# Designing an antibody Fv against a putative transcriptional regulator

The target is a putative transcriptional regulator from Gammaproteobacteria, or possibly one domain of it: MIPKRLKEARLHAKLTQEKLGVLAGLEEATAYSRLSHYENGTHKPTFELVCEFARVLDVPECYFYIVDDQFAQDVLELFRRKKIG

The starting Fv, numbered sequentially along each chain: VH: EVQLVESGGDLVKPGGSLKLSCAASGFTVSLEWMSWVRQTPDKRLEWVATIHRTSKIEYYPDTVKGRFTISRDNAKNTLYLQMSSLKSEDTAMYYCTRDYDYSPFSGIQIDYWGQGTSVTVSS VL: NIMMTQSPSSLAVSAGEKVTMNCKSSQSQFYEFYKKESLAWYQQKPGQSPKLLIYWASKRYSGVPDRFTGSGSGTDFTLTISSVQTEDLAVYYCHQDGIEQIYTFGGGTKLEIK

Here is the predicted structure of the unmutated complex.
């Protein structure tokens, strides 16, 4: 999981680190510190937790693993176009 | 064409409740960020509530948190604002908005406003 | 919390004159992913709802005339009308989107035509 992708998606969803963590199923008491460590790269979330982040943040799971910025943008634009409400 | 039509504004006493509706056409409500923004008698614009495009996340300023609830009915393509414990400071014209991000992760802006519905909270 | 201050609160000019109005935010909002400022401008003509005029600090919304120019970055932003028309009589609001406070609006600048 690439830390800057998590931060980008969280900021776009207008969420604090604590609120994202709680929405993704983390304990309220540790949500802030765990999100901070994931975004700083000091700890790595499990793939299952990344899937919860994707669900909450409304992004495809693969976004968190794309190194190239332009391709990450292309994938998000494709995801939006394919989304059926 | 995009249209937003608010309704349900009324004169209510302090402590009362009111539910505003916003009928949307020309787009699918469940795919967009949407908000309520109010304009007070002194013409100041104040953000009141926002709902995430997934409908699973709601956002409120401290001034209305716990008193107001934003929601939507995707089958009716309609946005709602349930207001309770109304105060004189809640007197305003209430606008329903469509909030749009022109590219993913590039921020959100209000690209359409309804005509508004008037709420007066007075003894 | 983010605060936005607009100046002047009102002004009056003759048609054809250049108008400049300012917006200052207490906190910078910048979207690194697309390199965009969060700042938008709205125009509210008498008796009407607000309308989007400028977004990303400088991008004109569809149908907005070229005489409207947005500029600035960080915490200081400017809306300029190069040659004011009578239909530009309105109140102009600046606006940022953010975290926790989704929208913050300035107090408005009222433009009158002499």
């Amino acid at each position: 999981m690439i830390p800057k992708r998590l931060k980008e998606a969280r900021l776009h969803a207008k969420l604090t680190q604590e609120k994202l963590g709680v929405l993704a199923g983390l304990e309220e008491a540790t949500a802030y510190s765990r999100l901070s460590h994931y975004e700083n790269g000091t700890h790595k979330p499990t793939f299952e937790l990344v899937c919860e982040f994707a669900r909450v943040l409304d992004v495809p799971e693969c976004y968190f693993y794309i190194v190239d910025d332009q391709f990450a943008q292309d994938v998000l634009e494709l995801f939006r176009r394919k989304k059926i409400g | 064409e995009v249209q937003l039509v608010e309704s349900g504004g009324d004169l209510v006493k302090p402590g009362g409740s009111l539910k505003l509706s916003c009928a949307a056409s020309g787009f699918t409500v469940s795919l967009e960020w949407m908000s309520w923004v109010r304009q007070t008698p002194d013409k100041r614009l104040e953000w009141v509530a926002t709902i995430h495009r997934t409908s699973k996340i709601e956002y409120y300023p401290d001034t209305v948190k716990g008193r107001f609830t934003i929601s939507r009915d995707n089958a009716k393509n309609t946005l709602y604002l349930q207001m309770s414990s109304l105060k004189s400071e809640d007197t305003a014209m209430y606008y329903c908005t469509r909030d749009y991000d022109y590219s993913p992760f590039s921020g959100i802006q209000i690209d359409y406003w309804g005509q508004g519905t008037s709420v007066t909270v007075s003894s | 919390n983010i605060m936005m201050t607009q100046s002047p609160s009102s002004l009056a000019v003759s048609a054809g004159e250049k108008v400049t109005m300012n917006c200052k935010s207490s906190q910078s909002q910048f979207y690194e992913f697309y390199k965009k400022e969060s700042l938008a401008w709205y125009q509210q003509k008498p008796g009407q709802s607000p309308k989007l005029l400028i977004y990303w600090a400088s991008k004109r919304y569809s149908g907005v005339p070229d005489r409207f120019t947005g500029s600035g970055s960080g915490t200081d932003f400017t809306l300029t009308i190069s040659s004011v028309q009578t239909e530009d009589l309105a109140v102009y609001y600046c606006h940022q989107d953010g975290i926790e406070q989704i929208y913050t609006f300035g107090g408005g600048t009222k433009l009158e035509i002499k």

All structures and binding effects here are computed, not measured, and may be mistaken.

## Trial 1

Problem: What happens on changing VH Asp101 to Ile in CDR-H3 and VL Gly98 to Val in CDR-L3?

Solution: The modelled interface deteriorates sharply. VH Asp101 makes a salt bridge with target Arg80 and hydrogen bonds to that residue and target His12. Isoleucine, lacking a charged, polar side chain, keeps only the packing on His12. VL position 98 just grazes target Lys14 either way. The lost polar contacts are the likelier cause, though the changes are not separated.

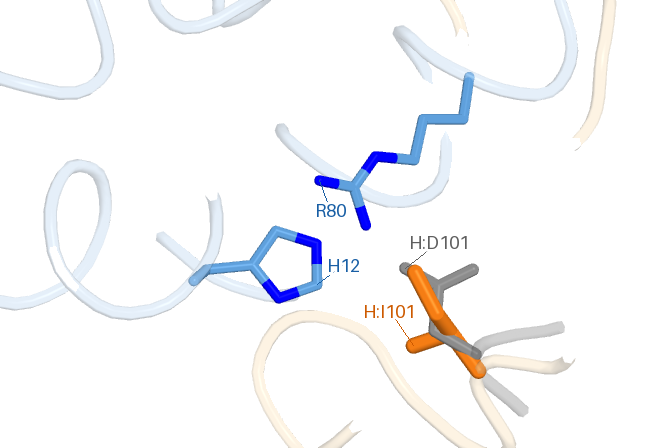
VH Asp101 to Ile beside target His12 and Arg80, with the old side chain gray, the new one orange and target residues blue. The close-ups each come from a single predicted structure, whose polar contacts are dashed; the text counts only contacts that most of the models share.

## Trial 2

Problem: How does the design respond to VH Phe105 to Val in CDR-H3, with VL Gly98 to Arg?

Solution: The pair is predicted to weaken binding. VH Phe105 lies against target Glu8, Ala9, His12, Val59, Tyr63 and Leu76, a largely helical patch. Valine leaves this patch for target Gln73, perhaps because it is too short to fill it. VL Arg98 remains marginal to the interface.

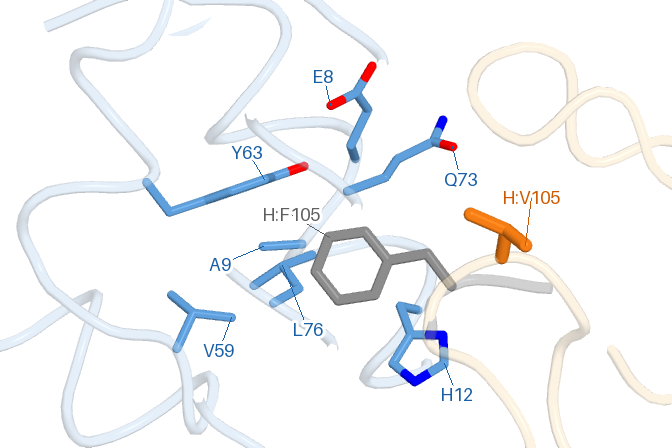
VH Phe105 to Val among target residues including His12, Tyr63, Gln73 and Leu76.

## Trial 3

Problem: What follows from VH Tyr59 to Gln in CDR-H2 and VL Phe33 to Gln in CDR-L1?

Solution: A large predicted loss. VH Tyr59 packs against target Lys14 and hydrogen-bonds to the backbone of target Ala13; glutamine offers only a bond to the Lys14 backbone. VL Phe33 covers target Glu8, Ala72, Gln73 and Leu76, while its replacement retains just Glu8. Both sites give up a broad aromatic surface, and either could be responsible.

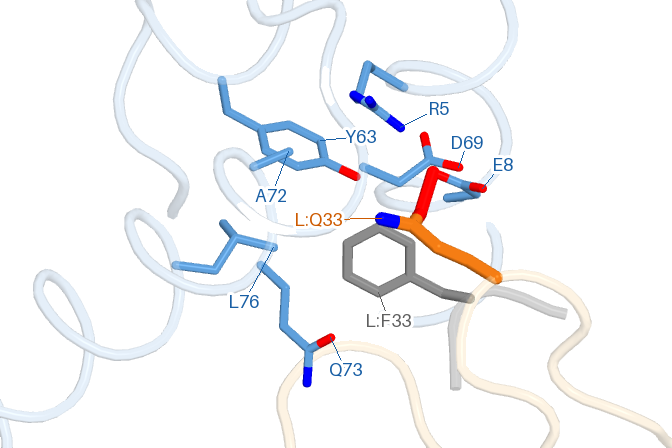
VL Phe33 to Gln near target Glu8, Ala72, Gln73 and Leu76.

## Trial 4

Problem: What is the effect of VH Ile110 to Leu in CDR-H3?

Solution: It is predicted to be harmful. Neither side chain has a lasting contact with the target, so any effect is probably indirect. Contacts shift elsewhere, and VL Tyr31 loses its hydrogen bond to target Lys14.

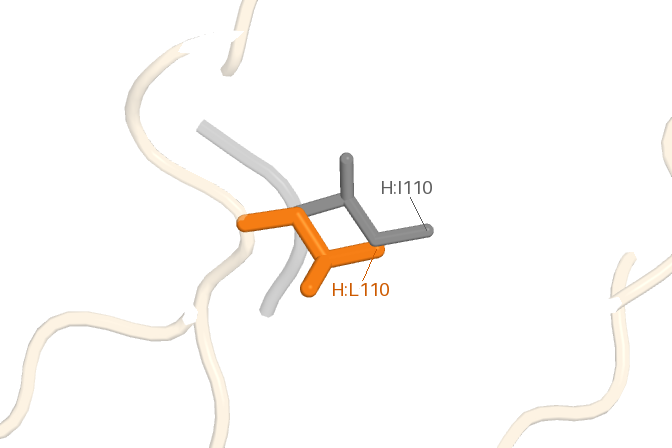
VH Ile110 to Leu, with no target residue near enough to draw.

## Trial 5

Problem: How does VH Phe105 to Leu fare alongside VL Tyr34 to Asn in CDR-L1?

Solution: The modelled interface improves, and both changes are carried forward. VH Leu105 keeps the phenylalanine's hydrophobic seat, apart from target Val59. VL Asn34 only brushes target Gln73, giving up the tyrosine's packing there and its hydrogen bond to target Glu77. Meanwhile, VH Ser103 gains a hydrogen bond to Gln73, and VH Ser106 a backbone bond to target His12. CDR-H3 may be settling more comfortably, but neither change can take the credit alone.

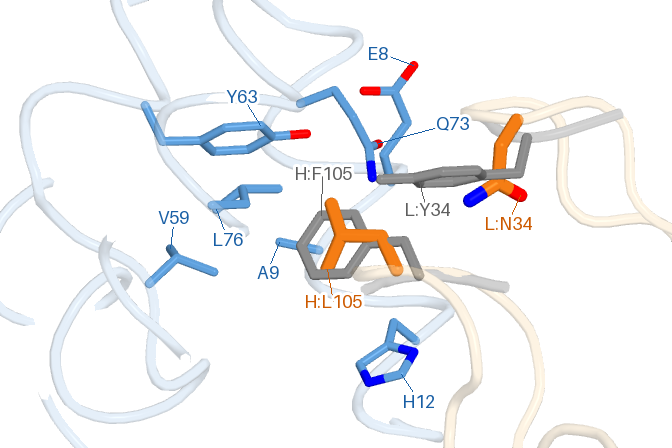
VH Phe105 to Leu and VL Tyr34 to Asn, with target residues including His12, Tyr63, Gln73 and Leu76.

## Trial 6

Problem: What does VH Thr54 to Asn do in CDR-H2?

Solution: Binding is predicted to weaken. VH Thr54 rests against Asp58 in a target loop, whereas asparagine only skims Asp58 and target Lys83. Threonine's compact, branched shape may fit this spot better.

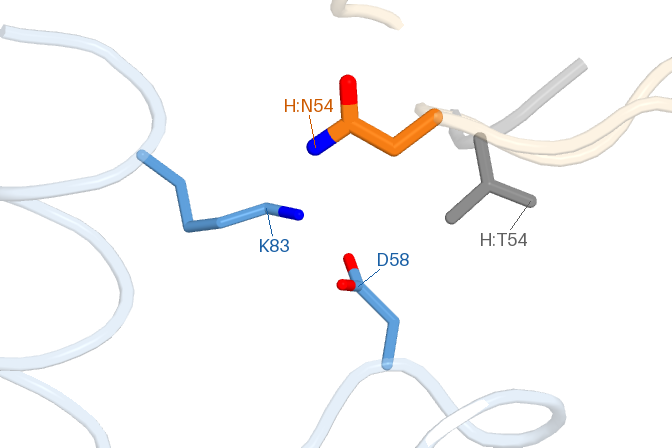
VH Thr54 to Asn near target Asp58 and Lys83.

## Trial 7

Problem: What comes of VH Arg53 to His in CDR-H2 with VL Asp97 to Glu in CDR-L3?

Solution: Together they are predicted to be very harmful. In the best design so far, VH Arg53 forms a salt bridge with target Asp58 and a hydrogen bond to target His12. Histidine, shorter and mostly uncharged, manages only a hydrogen bond to Asp58. VL Glu97 preserves the salt bridge with target Lys14, but VL Tyr31 loses its bond to that lysine. Either disturbance could contribute.

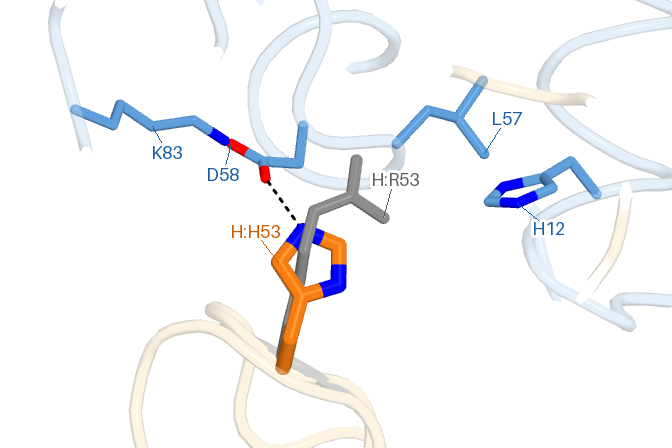
VH Arg53 to His near target His12, Asp58 and Lys83.

## Trial 8

Problem: How do VH Gly107 to Leu in CDR-H3 and VL Gly98 to Lys affect the design?

Solution: The modelled interface deteriorates. Both glycines sit at the fringe of target Lys14, and neither replacement gains a firm contact. VH Ile108 and VL Tyr31 both lose hold of that lysine. Added bulk, or another positive charge nearby, may unsettle its surroundings.

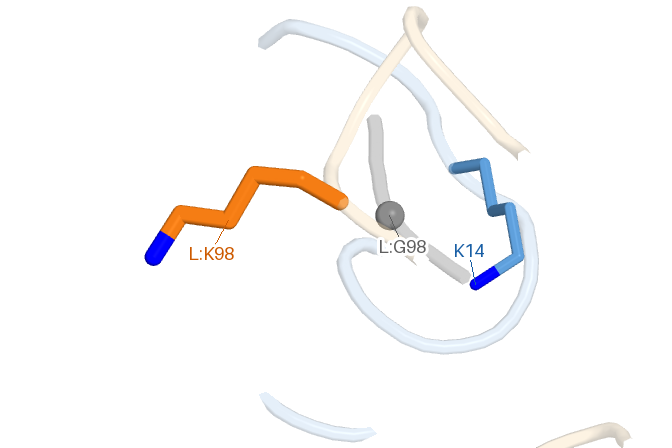
VL Gly98 to Lys beside target Lys14.

## Trial 9

Problem: What results from VH Ser106 to Thr and VH Ile108 to Leu, both in CDR-H3?

Solution: A predicted loss. VH Thr106 keeps the backbone hydrogen bond to target His12, and VH Leu108 still leans on target Lys14. The contacts do not explain this outcome.

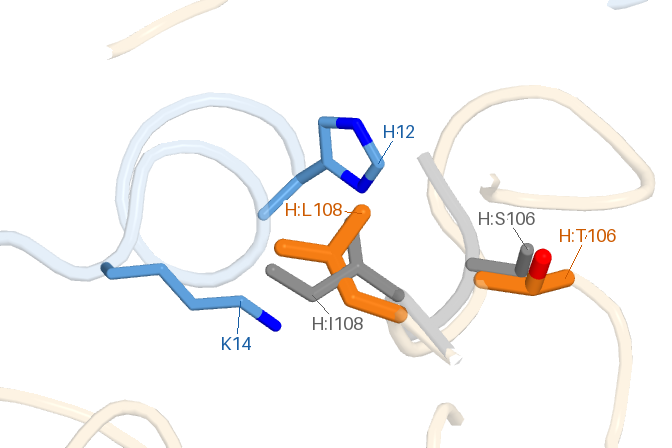
VH Ser106 to Thr and VH Ile108 to Leu near target His12 and Lys14.

## Trial 10

Problem: What happens with VH Gly107 to Pro?

Solution: This change is predicted to strengthen binding and joins the best design so far. Proline makes no lasting target contact where glycine grazed target Lys14, and VH Ser103 loses its bond to target Gln73. The benefit may come from the backbone: proline's ring can hold a loop in shape in a way that glycine and the earlier leucine cannot.

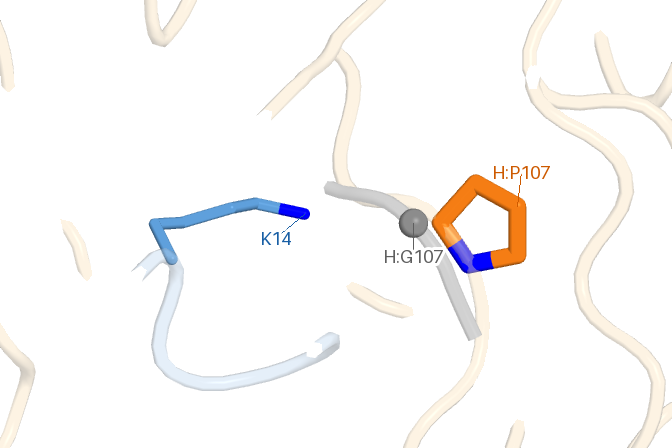
VH Gly107 to Pro near target Lys14.

## Trial 11

Problem: How does the design fare with VH Ile108 to Phe and VL Phe33 to Ile?

Solution: The combination is predicted to be harmful. VH Phe108 reaches target His12 as well as Lys14. However, VL Ile33 keeps only target Glu8, abandoning Tyr63, Ala72, Gln73 and Leu76. Glutamine retreated similarly in trial 3, suggesting that this surface needs a ring's breadth, although both trials include another change.

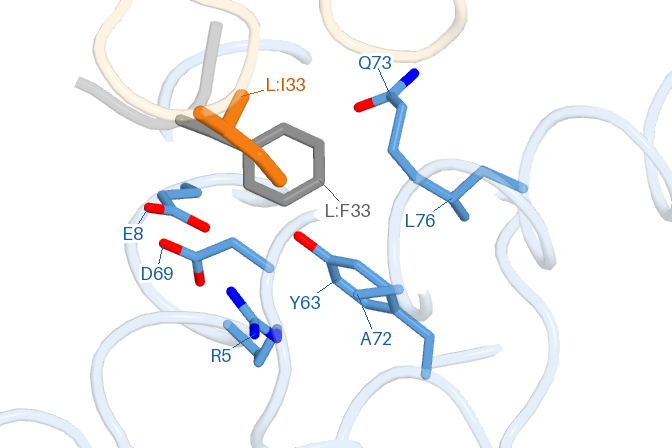
VL Phe33 to Ile near target Glu8, Tyr63, Ala72, Gln73 and Leu76.

## Trial 12

Problem: What is the outcome of VH Tyr59 to Ser with VH Leu105 to Ile?

Solution: Predicted binding weakens greatly. Serine is too short to reproduce the tyrosine's packing on target Ala13 and Lys14 or its hydrogen bond to the Ala13 backbone. VH Ile105 touches the same residues as leucine, so the visible damage is at VH position 59, though both changes may matter.

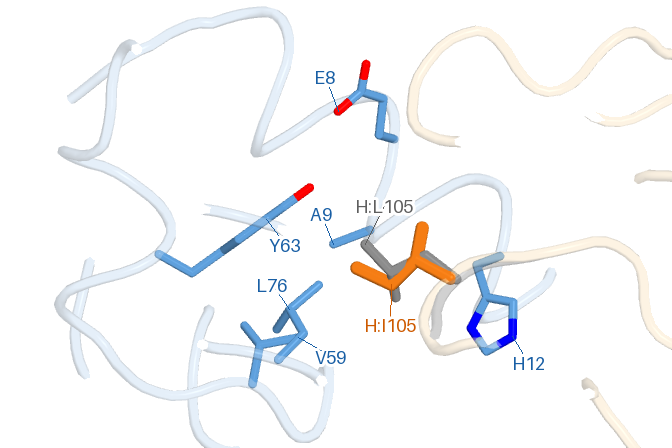
VH Leu105 to Ile among target Glu8, Ala9, His12, Val59, Tyr63 and Leu76.

## Trial 13

Problem: What do VH Leu31 to Ile in CDR-H1 and VL Asn34 to Asp bring?

Solution: They bring a predicted loss. VH Ile31 gains packing on target Ile84, but VL Asp34 loses the asparagine's light touch on target Gln73, and neighbouring VL Phe33 slips off target Ala72. The new negative charge may be unwelcome near target Glu77, though its role is not isolated.

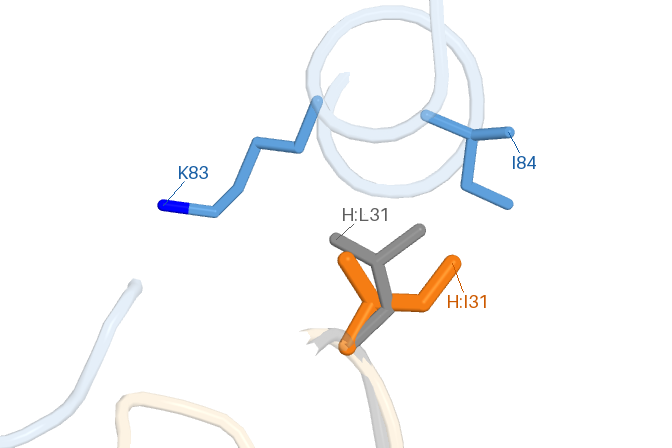
VH Leu31 to Ile near target Lys83 and Ile84.

## Trial 14

Problem: What follows from VH Leu105 to Gln together with VL Asn34 to Arg?

Solution: The modelled interface deteriorates. Like the earlier valine, VH Gln105 leaves the patch around target His12, Tyr63 and Leu76 for target Gln73, to which it hydrogen-bonds. A polar amide is probably a poor substitute for hydrophobic packing. VL Arg34 finds no stable partner and may share the blame.

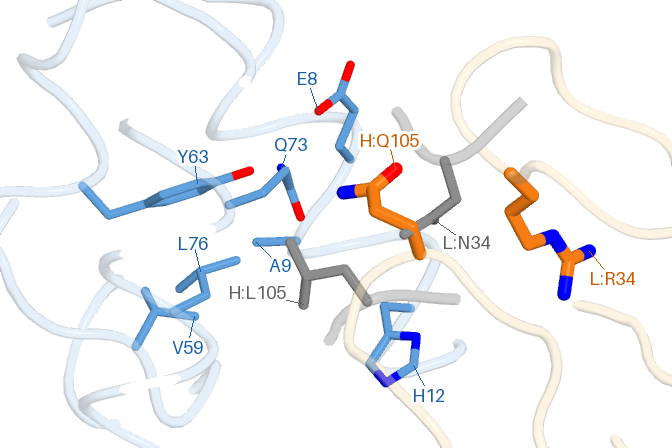
VH Leu105 to Gln and VL Asn34 to Arg, with target residues including His12, Tyr63, Gln73 and Leu76.

## Trial 15

Problem: How does VH Asp101 to Glu compare with the best design so far?

Solution: It is predicted to weaken binding. Glutamate retains both the hydrogen bond to target His12 and the salt bridge with target Arg80, so the contacts give no clear reason. Its longer, more flexible side chain may be costlier to hold in place.

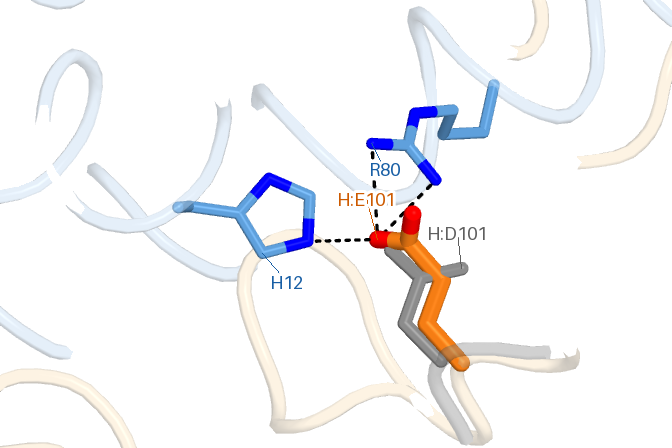
VH Asp101 to Glu beside target His12 and Arg80.

## Trial 16

Problem: What does VL Tyr31 to Ile do in CDR-L1?

Solution: The result is a predicted loss. Isoleucine cannot replace the tyrosine's hydrogen bond to target Lys14. VL Phe33 also comes away from target Tyr63, Ala72 and Gln73, suggesting that the tyrosine helps position the loop.

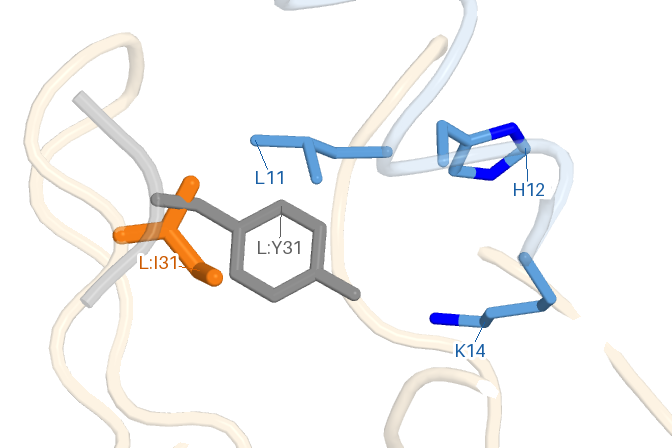
VL Tyr31 to Ile near target Leu11, His12 and Lys14.

## Trial 17

Problem: What is the effect of VH Leu105 to Ile by itself?

Solution: The change is predicted to be harmful. Isoleucine stays in the patch but here misses target Tyr63, while VL Phe33 loses target Tyr63, Ala72 and Leu76. Branching next to the backbone, as in valine, may fit poorly. The larger loss in trial 12 suggests that removing VH Tyr59 carries its own cost.

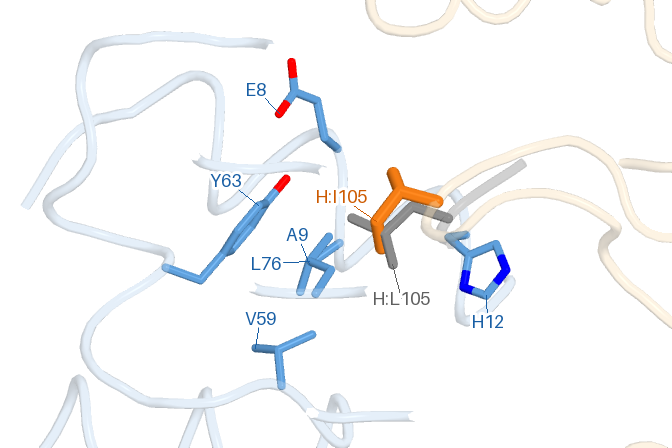
VH Leu105 to Ile with target Glu8, Ala9, His12, Val59, Tyr63 and Leu76.

## Trial 18

Problem: What happens with VH Arg53 to Trp and VL Tyr31 to Asn?

Solution: The modelled interface deteriorates. In the best design so far, VH Arg53 sits near the like charge of target Arg80. Tryptophan removes that pairing and both packs against and hydrogen-bonds to target Asp58. However, VL Asn31 loses the bond to target Lys14, and VL Phe33 loosens as in trial 16. This could mask any benefit from tryptophan.

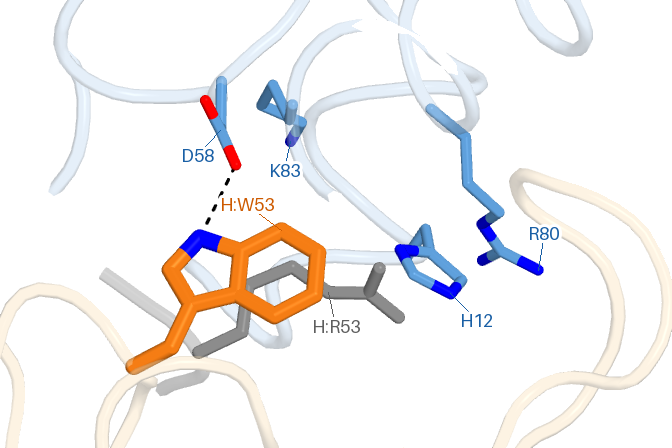
VH Arg53 to Trp near target His12, Asp58, Arg80 and Lys83.

## The final design and what the target favors

The best design comes from trial 10 and carries VH Phe105 to Leu, VH Gly107 to Pro and VL Tyr34 to Asn. It shows a large predicted gain over the start, with a confidently modelled interface.

Its sequence is: VH: EVQLVESGGDLVKPGGSLKLSCAASGFTVSLEWMSWVRQTPDKRLEWVATIHRTSKIEYYPDTVKGRFTISRDNAKNTLYLQMSSLKSEDTAMYYCTRDYDYSPLSPIQIDYWGQGTSVTVSS VL: NIMMTQSPSSLAVSAGEKVTMNCKSSQSQFYEFNKKESLAWYQQKPGQSPKLLIYWASKRYSGVPDRFTGSGSGTDFTLTISSVQTEDLAVYYCHQDGIEQIYTFGGGTKLEIK

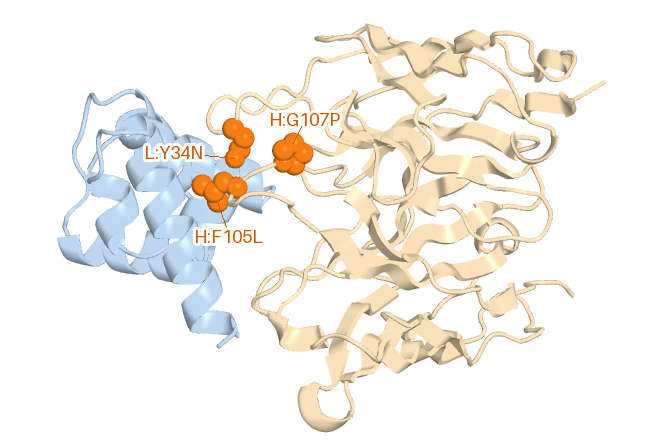
The final complex, with the target pale blue, the binder pale orange and side chains that differ from the start as orange spheres.

On the target's helical face, around Glu8, His12, Tyr63 and Leu76, the predictions favor leucine at VH 105 beside an aromatic ring at VL 33. Target His12 and Arg80 suit a short acid, VH Asp101.

Around target Lys14, the favored arrangement combines a salt bridge from VL Asp97, a hydrogen bond from VL Tyr31, and packing from VH Tyr59 and VH Ile108. VH Thr54 suits target Asp58, and proline at VH 107 probably helps by shaping CDR-H3.

The predictions argue against polar or beta-branched residues at VH 105, and against removing the rings at VH 59, VL 31 and VL 33. Larger residues at VL 98 and charges at VL 34 appear only in unfavorable pairs, so the case against them is less certain. Even conservative swaps that preserve contacts can bring a predicted loss.